User: The target is cytidine deaminase from Thermodesulfobacteriota, possibly just one domain of it, and the binder is a nanobody. Where do they meet?

Target sequence: MLKFKEKAVNEKQLHLLSKAKDAALNSYSPYSKFRVGAAVLANDKIYLGANIENASLGLSICAERVALSNAIFNKAKDIEGIAVFCIDAKKIDSKTFFIQSLPCGACRQWISELAPNAWIVTNGSENPLSLKDLLPNAFNFNPD

Starting nanobody: EVQLVESGGGLVQAGGSLRLSCVASGIDISGYTMAWYRQPPGNERDWVATISRSSIRYADSVKGRFTVSRDNAKNTLYLQMNSLEPEDTATYYCWDFGDAIWGQGTLVTVSS

Computed backbone of the complex, before any changes:
């Protein structure tokens, strides 16, 4: 069972979540019709992404990875936070909504590499999450 | 279009009570996590309370004095505020996690 921090989502995190919502409108998702937006906060700047699907489904890129790629390309350092917004997540079952709003496993690994200390907020979670909440024993090639 | 409208704010003396309402349209609030936040003059918005399908949580500063509830038939979220203190003076907002939207806010002023 995932453990949530007792701390509530604060205004900065809610603002970033709103930016992720806006980004979701830029999704290319003709196959699943599941639009996702992401926003990465670093150095007081926000880097956006949305999912980009491919007919060869294994080539699809999640919103989080697009946003992280945007941030890294722009030389962002000390990524503070990540927001994920799933516009099309099912809203009739809170358990399904929560699960559908979480980063996928590939995205969790990318976060563990590029932003291990970032807080994570989604439109399906009432509390901020950490990478440890989502991927407690992440692969690390050089653990030092 | 999802819309949230807060009401019920006003001027009240310390020790008094108010009930705030947040009427939602375009969504069914029974399926969403909803929250109350407040913005004291000159400050950021602070968390007050969250209600989900499985839990209700409160900020330490309001526990025992404030109660969140919702009426699914009226699609309305409530905040019952008792034993009000001057420090509770703020604009109160409801927030919808599912759609990432705020209401317009309702001002609560607590006089000493």
């Amino acid at each position: 069972m995932l453990k949530f921090k007792e701390k509530a989502v604060n205004e900065k995190q809610l603002h970033l979540l709103s930016k992720a919502k806006d980004a979701a409108l830029n999704s290319y998702s003709p196959y699943s019709k599941f639009r996702v937006g992401a926003a990465v906060l670093a150095n007081d700047k926000i880097y956006l992404g949305a999912n980009i699907e491919n007919a060869s489904l294994g080539l699809s890129i999640c919103a989080e990875r697009v946003a992280l790629s945007n941030a890294i390309f722009n030389k962002a350092k000390d990524i503070e936070g990540i927001a994920v917004f799933c516009i099309d997540a099912k809203k009739i079952d809170s358990k399904t909504f929560f699960i559908q709003s979480l980063p996928c496993g590939a995205c969790r690994q990318w976060i563990s590499e590029l932003a291990p200390n970032a807080w994570i907020v989604t439109n399906g979670s009432e509390n901020p999450l950490s990478l440890k909440d989502l991927l407690p024993n992440a692969f690390n090639f050089n653990p030092d | 279009e999802v819309q949230l409208v807060e009401s019920g704010g006003g001027l009240v003396q310390a020790g008094g009570s108010l009930r705030l309402s947040c009427v939602a349209s375009g969504i069914d609030i029974s399926g969403y996590t909803m929250a109350w936040y407040r913005q004291p003059p000159g400050n950021e918005r602070d968390w007050v309370a969250t209600i989900s399908r499985s839990s209700i949580r409160y900020a330490d500063s309001v526990k025992g004095r404030f109660t969140v509830s919702r009426d699914n038939a009226k699609n309305t979220l409530y905040l019952q505020m008792n034993s009000l203190e001057p420090e509770d003076t703020a604009t109160y907002y409801c927030w919808d996690f599912g759609d990432a939207i705020w209401g317009q806010g309702t001002l609560v002023t607590v006089s000493s």

Advisor: The site combines a helical face of the target, including E11, L14 and K21, with loops around V9, K90 to D93, and N123 to N127. The nanobody's framework and CDR3 cover the helix, while all three CDRs reach the loops. Numbering is sequential along each chain, with no antibody scheme. All structures and binding effects here are computed predictions, not experimental measurements.

User: What does F97A/G98A in the binder's CDR3 do?

Advisor: Predicted binding is much weaker than for the starting design. Binder F97 originally rests against target V9 and L14, and the G98 backbone hydrogen-bonds to target N123. The new design cannot be placed reliably. Losing the ring's hydrophobic contact is a plausible cause, though the substitutions are not separated.

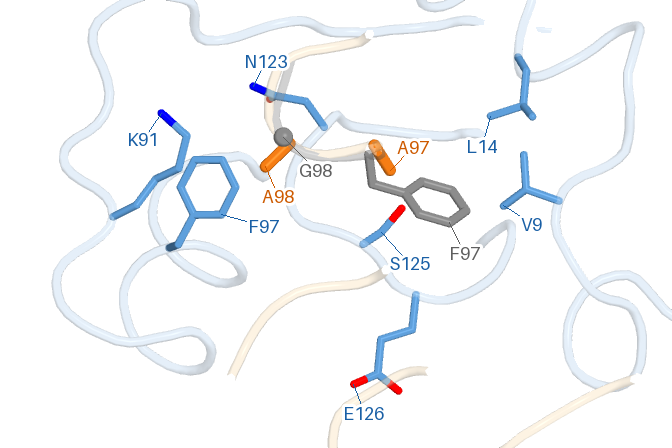
F97A/G98A near target V9, L14 and N123, with old side chains gray, new ones orange and target residues blue. In every panel, a dashed line is a polar contact in that particular model; the text goes by what most predictions agree on, which may be fewer bonds.

User: And R57W in CDR2?

Advisor: This design has weaker predicted binding. Arginine hydrogen-bonds to target N127 and the E126 backbone, whereas tryptophan only lies against E126. Binder R53 also loses its bond to target I92, and binder A100 its contact with K21. Aromatic bulk seems a poor replacement for polar bonds to this loop.

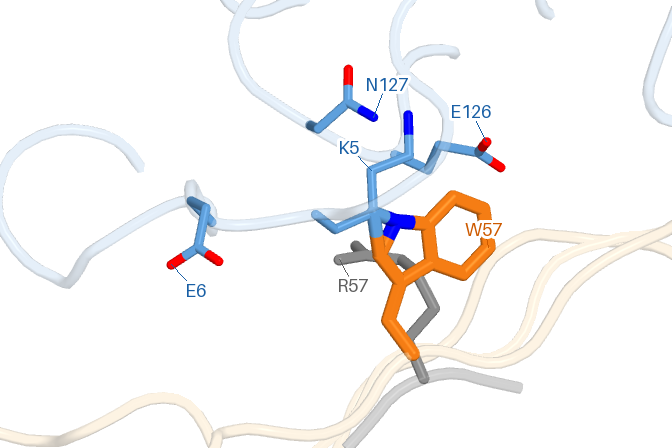
R57W beside target E6, E126 and N127.

User: What happens with W95N in CDR3?

Advisor: Predicted binding becomes far weaker. The tryptophan sits against target L14, and with asparagine no dependable pose emerges. A small polar amide probably cannot cover the leucine as the broad ring does.

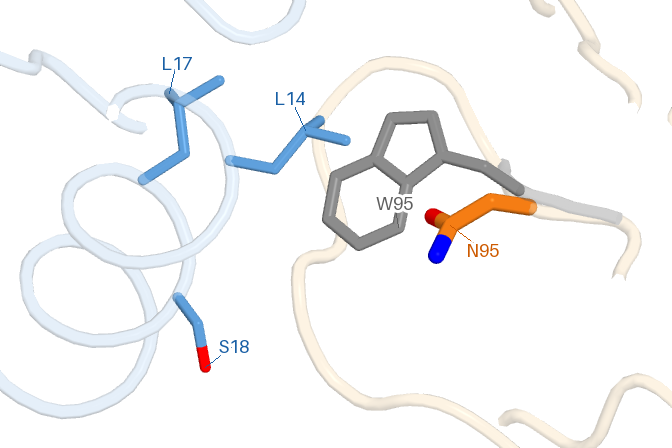
W95N with target L14, L17 and S18.

User: How does G98L fare?

Advisor: Predicted binding is about the same, so the start remains the running best. Leucine keeps the backbone bond to target N123 and adds contact with A89 and the target's own F97. Binder Y32 gains target S94, but the R53 bond to target I92 and the A100 contact with target K21 disappear. Gains and losses may cancel.

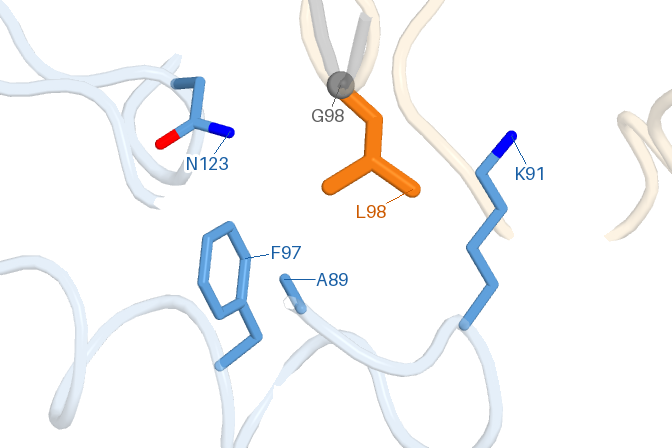
G98L among target A89, K91, F97 and N123.

User: What about S55K/F97Y, in CDR2 and CDR3?

Advisor: The pair weakens predicted binding. Binder position 55 only grazes the target as either serine or lysine. Tyrosine at 97 keeps target V9 but trades L14 for E126, and binder A100 loses target K21. The added hydroxyl may draw the ring away from the hydrophobic patch, although the lysine could also contribute.

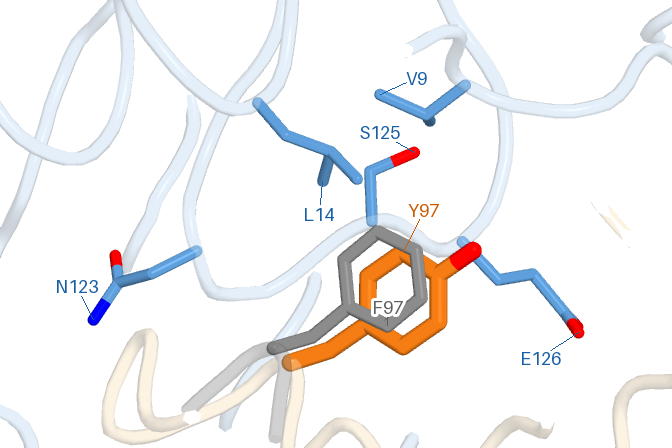
F97Y near target V9, L14 and E126.

User: What does S52D do in CDR2?

Advisor: It leaves predicted binding essentially unchanged and is not kept. Serine's hydrogen bond to target E126 gives way to a negative charge near that glutamate. This looks unfavorable, so the contacts do not explain the tolerance.

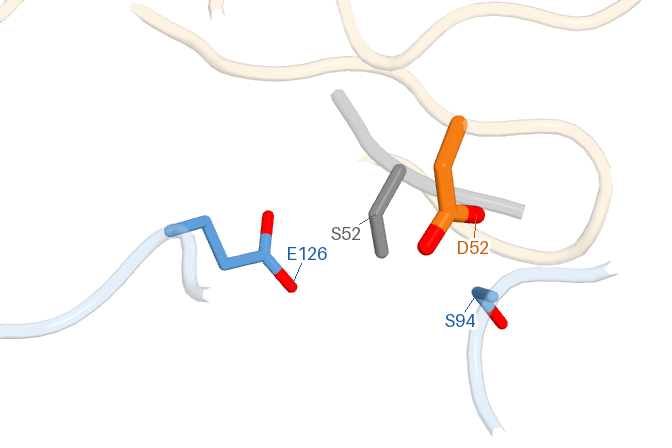
S52D with target S94 and E126.

User: And R53G/R57I, in the same loop?

Advisor: Binding is predicted to be weaker. Binder R53 bonds to the target's I92 backbone and leans on D93, while glycine makes no lasting contact. Isoleucine at 57 merely brushes target N127, giving up arginine's hydrogen bonds. Removing either long polar side chain could account for the decline.

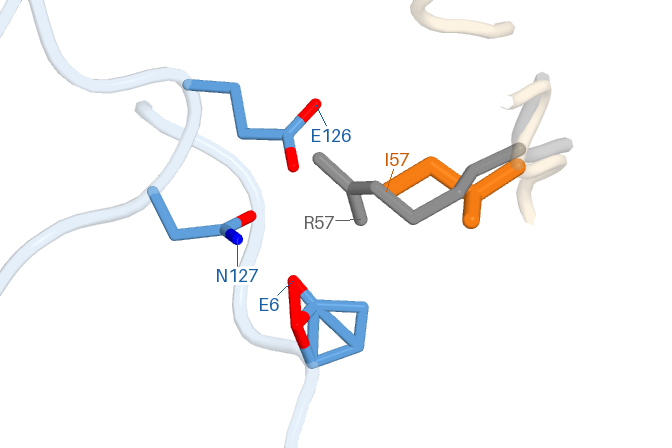
R57I near target E6, E126 and N127.

User: What comes of G31D/T33I in CDR1?

Advisor: Predicted binding is stronger, and this design becomes the running best. Threonine at 33 hardly reaches target E126, but isoleucine fits against G124, S125 and E126. Binder position 31 stays peripheral, skimming target I92 instead of K91, and binder R53 loses its bond to I92. The branched hydrocarbon's closer fit is a plausible source of the gain, but neither substitution is tested alone.

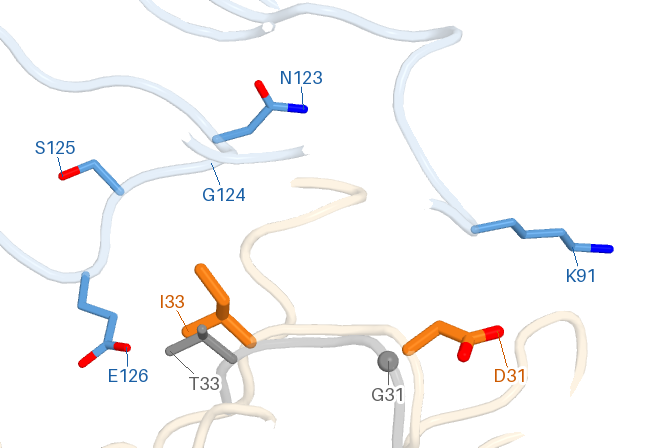
G31D/T33I with target K91, G124, S125 and E126.

User: On that background, what does F97G do?

Advisor: Predicted binding is far weaker, and the complex has no reliable pose. Glycine removes the whole side chain that covers target V9 and L14. This isolates binder position 97 and suggests that its ring is a hydrophobic anchor.

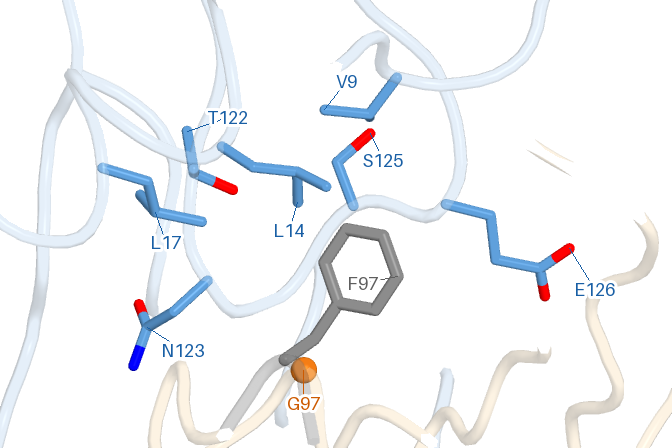
F97G near target V9, L14 and L17.

User: How about D31P/R57V?

Advisor: Against the running best, predicted binding is weaker. Binder R57 here forms a salt bridge with target E126 alongside its hydrogen bonds, and valine holds no steady contact. Proline at 31 is marginal to the interface, like aspartate, and binder G98 loses its bond to target N123. Arginine's loss is a likely cause, though proline could also strain CDR1.

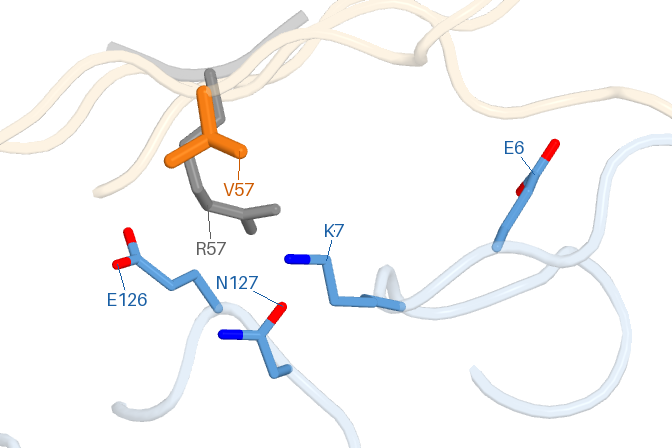
R57V beside target E6, K7, E126 and N127.

User: What is the result of I33Q/G98R?

Advisor: Weaker predicted binding. Glutamine bonds to the target's E126 backbone but gives up G124 and S125. Arginine keeps the backbone bond to target N123 and reaches target I92 and F97. Among other shifts, binder F97 moves from target L14 to E126, and binder S55 and R57 lose hydrogen bonds to E126. The new contacts apparently do not repay those displaced.

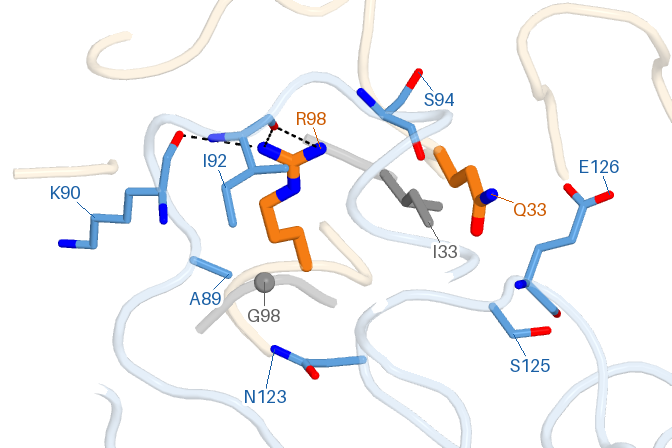
I33Q/G98R among target I92, N123, S125 and E126.

User: And I33Q/F97V?

Advisor: Predicted binding comes out much weaker, with no trustworthy pose to inspect. The substitutions replace the isoleucine lying along target G124 to E126 and the ring over target V9 and L14. Valine is hydrophobic but may be too short, which agrees with F97G, though glutamine's share is unknown.

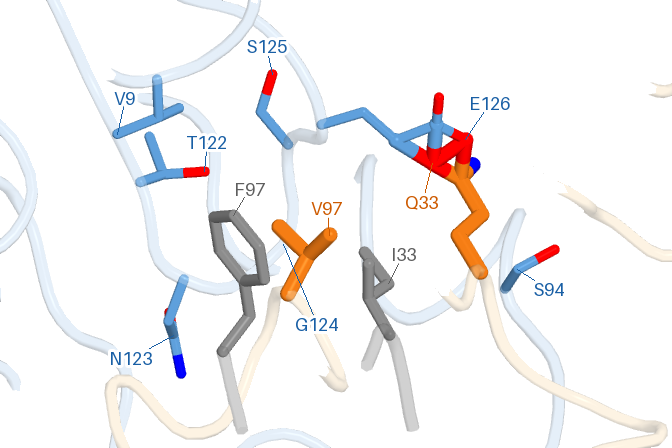
I33Q/F97V with target V9, G124, S125 and E126.

User: What does D99N in CDR3 do?

Advisor: It strengthens predicted binding and joins G31D/T33I in the running best. Asparagine keeps the backbone hydrogen bond to target K21 but loses aspartate's salt bridge with K90, and binder I33 loses target S125. These contacts do not explain the gain. One possibility is that a neutral amide costs less to withdraw from water.

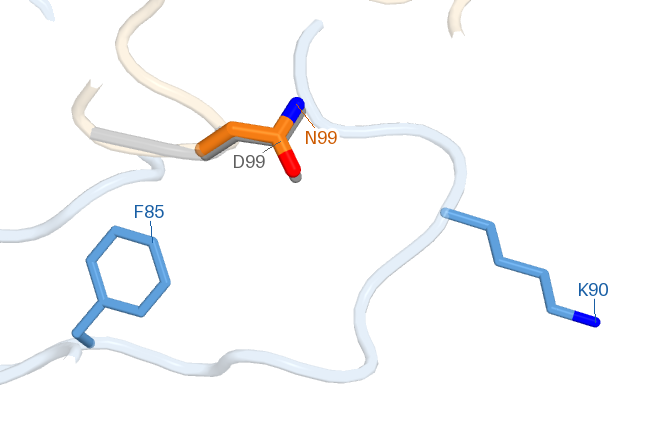
D99N near target F85 and K90.

User: How does G98A/A100G compare?

Advisor: Its predicted binding is weaker. Alanine at 98 keeps the bond to target N123 and adds contact with target K91 and F97, but glycine at 100 scarcely reaches target K21 and F85, where alanine sits closely. Binder S52 and R57 also lose their bonds to target E126. Since position 98 tolerates leucine in the starting design, the missing methyl at 100 is the likelier cause, though it is not isolated.

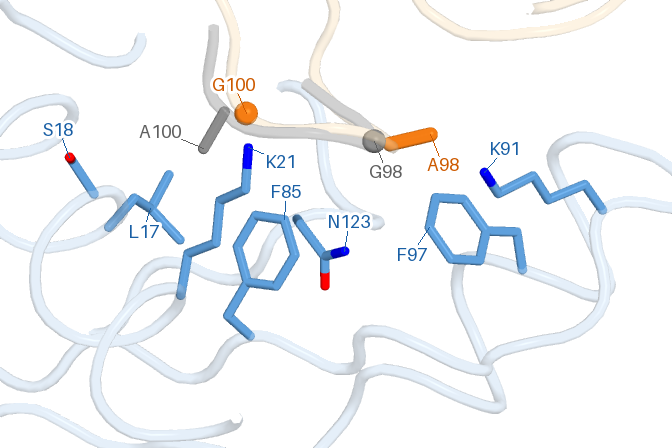
G98A/A100G among target K21, F85, K91, F97 and N123.

User: What about I33Y?

Advisor: The substitution makes predicted binding much weaker. Isoleucine in the running best touches target D93 and E126. Tyrosine instead meets G124 and S94, bonding to the S94 backbone, while binder S52 loses its bond to E126. S52D loses that bond at little cost, so a poor fit of the larger ring seems a better explanation.

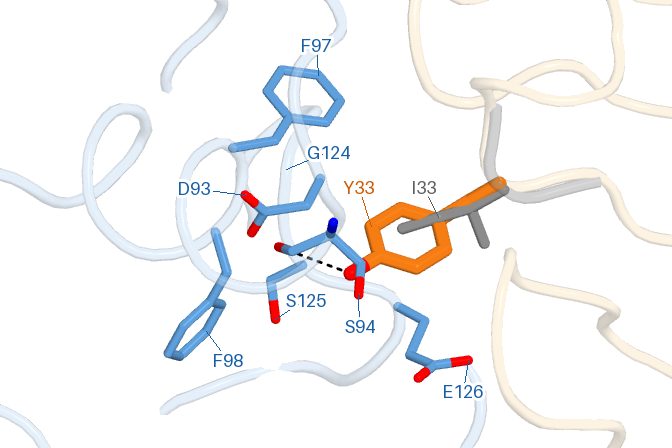
I33Y beside target D93, S94, G124 and E126.

User: Which design is best overall?

Advisor: G31D/T33I/D99N, with much stronger predicted binding than the start and a confidently modelled interface.

Final sequence: EVQLVESGGGLVQAGGSLRLSCVASGIDISDYIMAWYRQPPGNERDWVATISRSSIRYADSVKGRFTVSRDNAKNTLYLQMNSLEPEDTATYYCWDFGNAIWGQGTLVTVSS

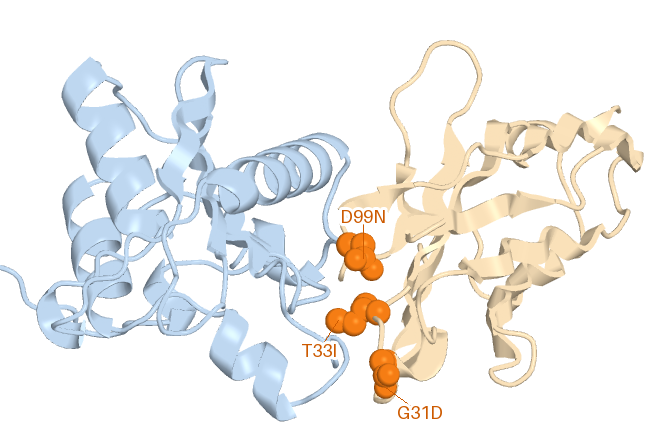
The whole final complex, with the target pale blue, the binder pale orange and the G31D/T33I/D99N side chains as orange spheres.

User: So what does this target want from a binder?

Advisor: The predictions favor aromatic cover for its hydrophobic patch: binder W95 on target L14, and binder F97 on V9 and L14. Framework Y37 and W102 also touch that leucine, and framework R45 pairs with target E11, but these positions are untested.

Around target E126, the favored binder residues are a medium-sized hydrophobic isoleucine at 33, introduced together with D31, and an arginine at 57 offering charge and hydrogen bonds. In CDR3, neutral asparagine is preferred to aspartate at 99, and alanine at 100 seems worth keeping against target K21 and F85. S52D and G98L are tolerated without predicted benefit.

The predictions argue against shrinking binder W95 or F97, replacing R57 with a hydrophobic residue, or putting tyrosine at 33. Glutamine at 33 and tyrosine at 97 also look unfavorable, though only in paired substitutions. New hydrogen bonds appear to be a poor trade when they displace the close fit on target L14 or the E126 loop.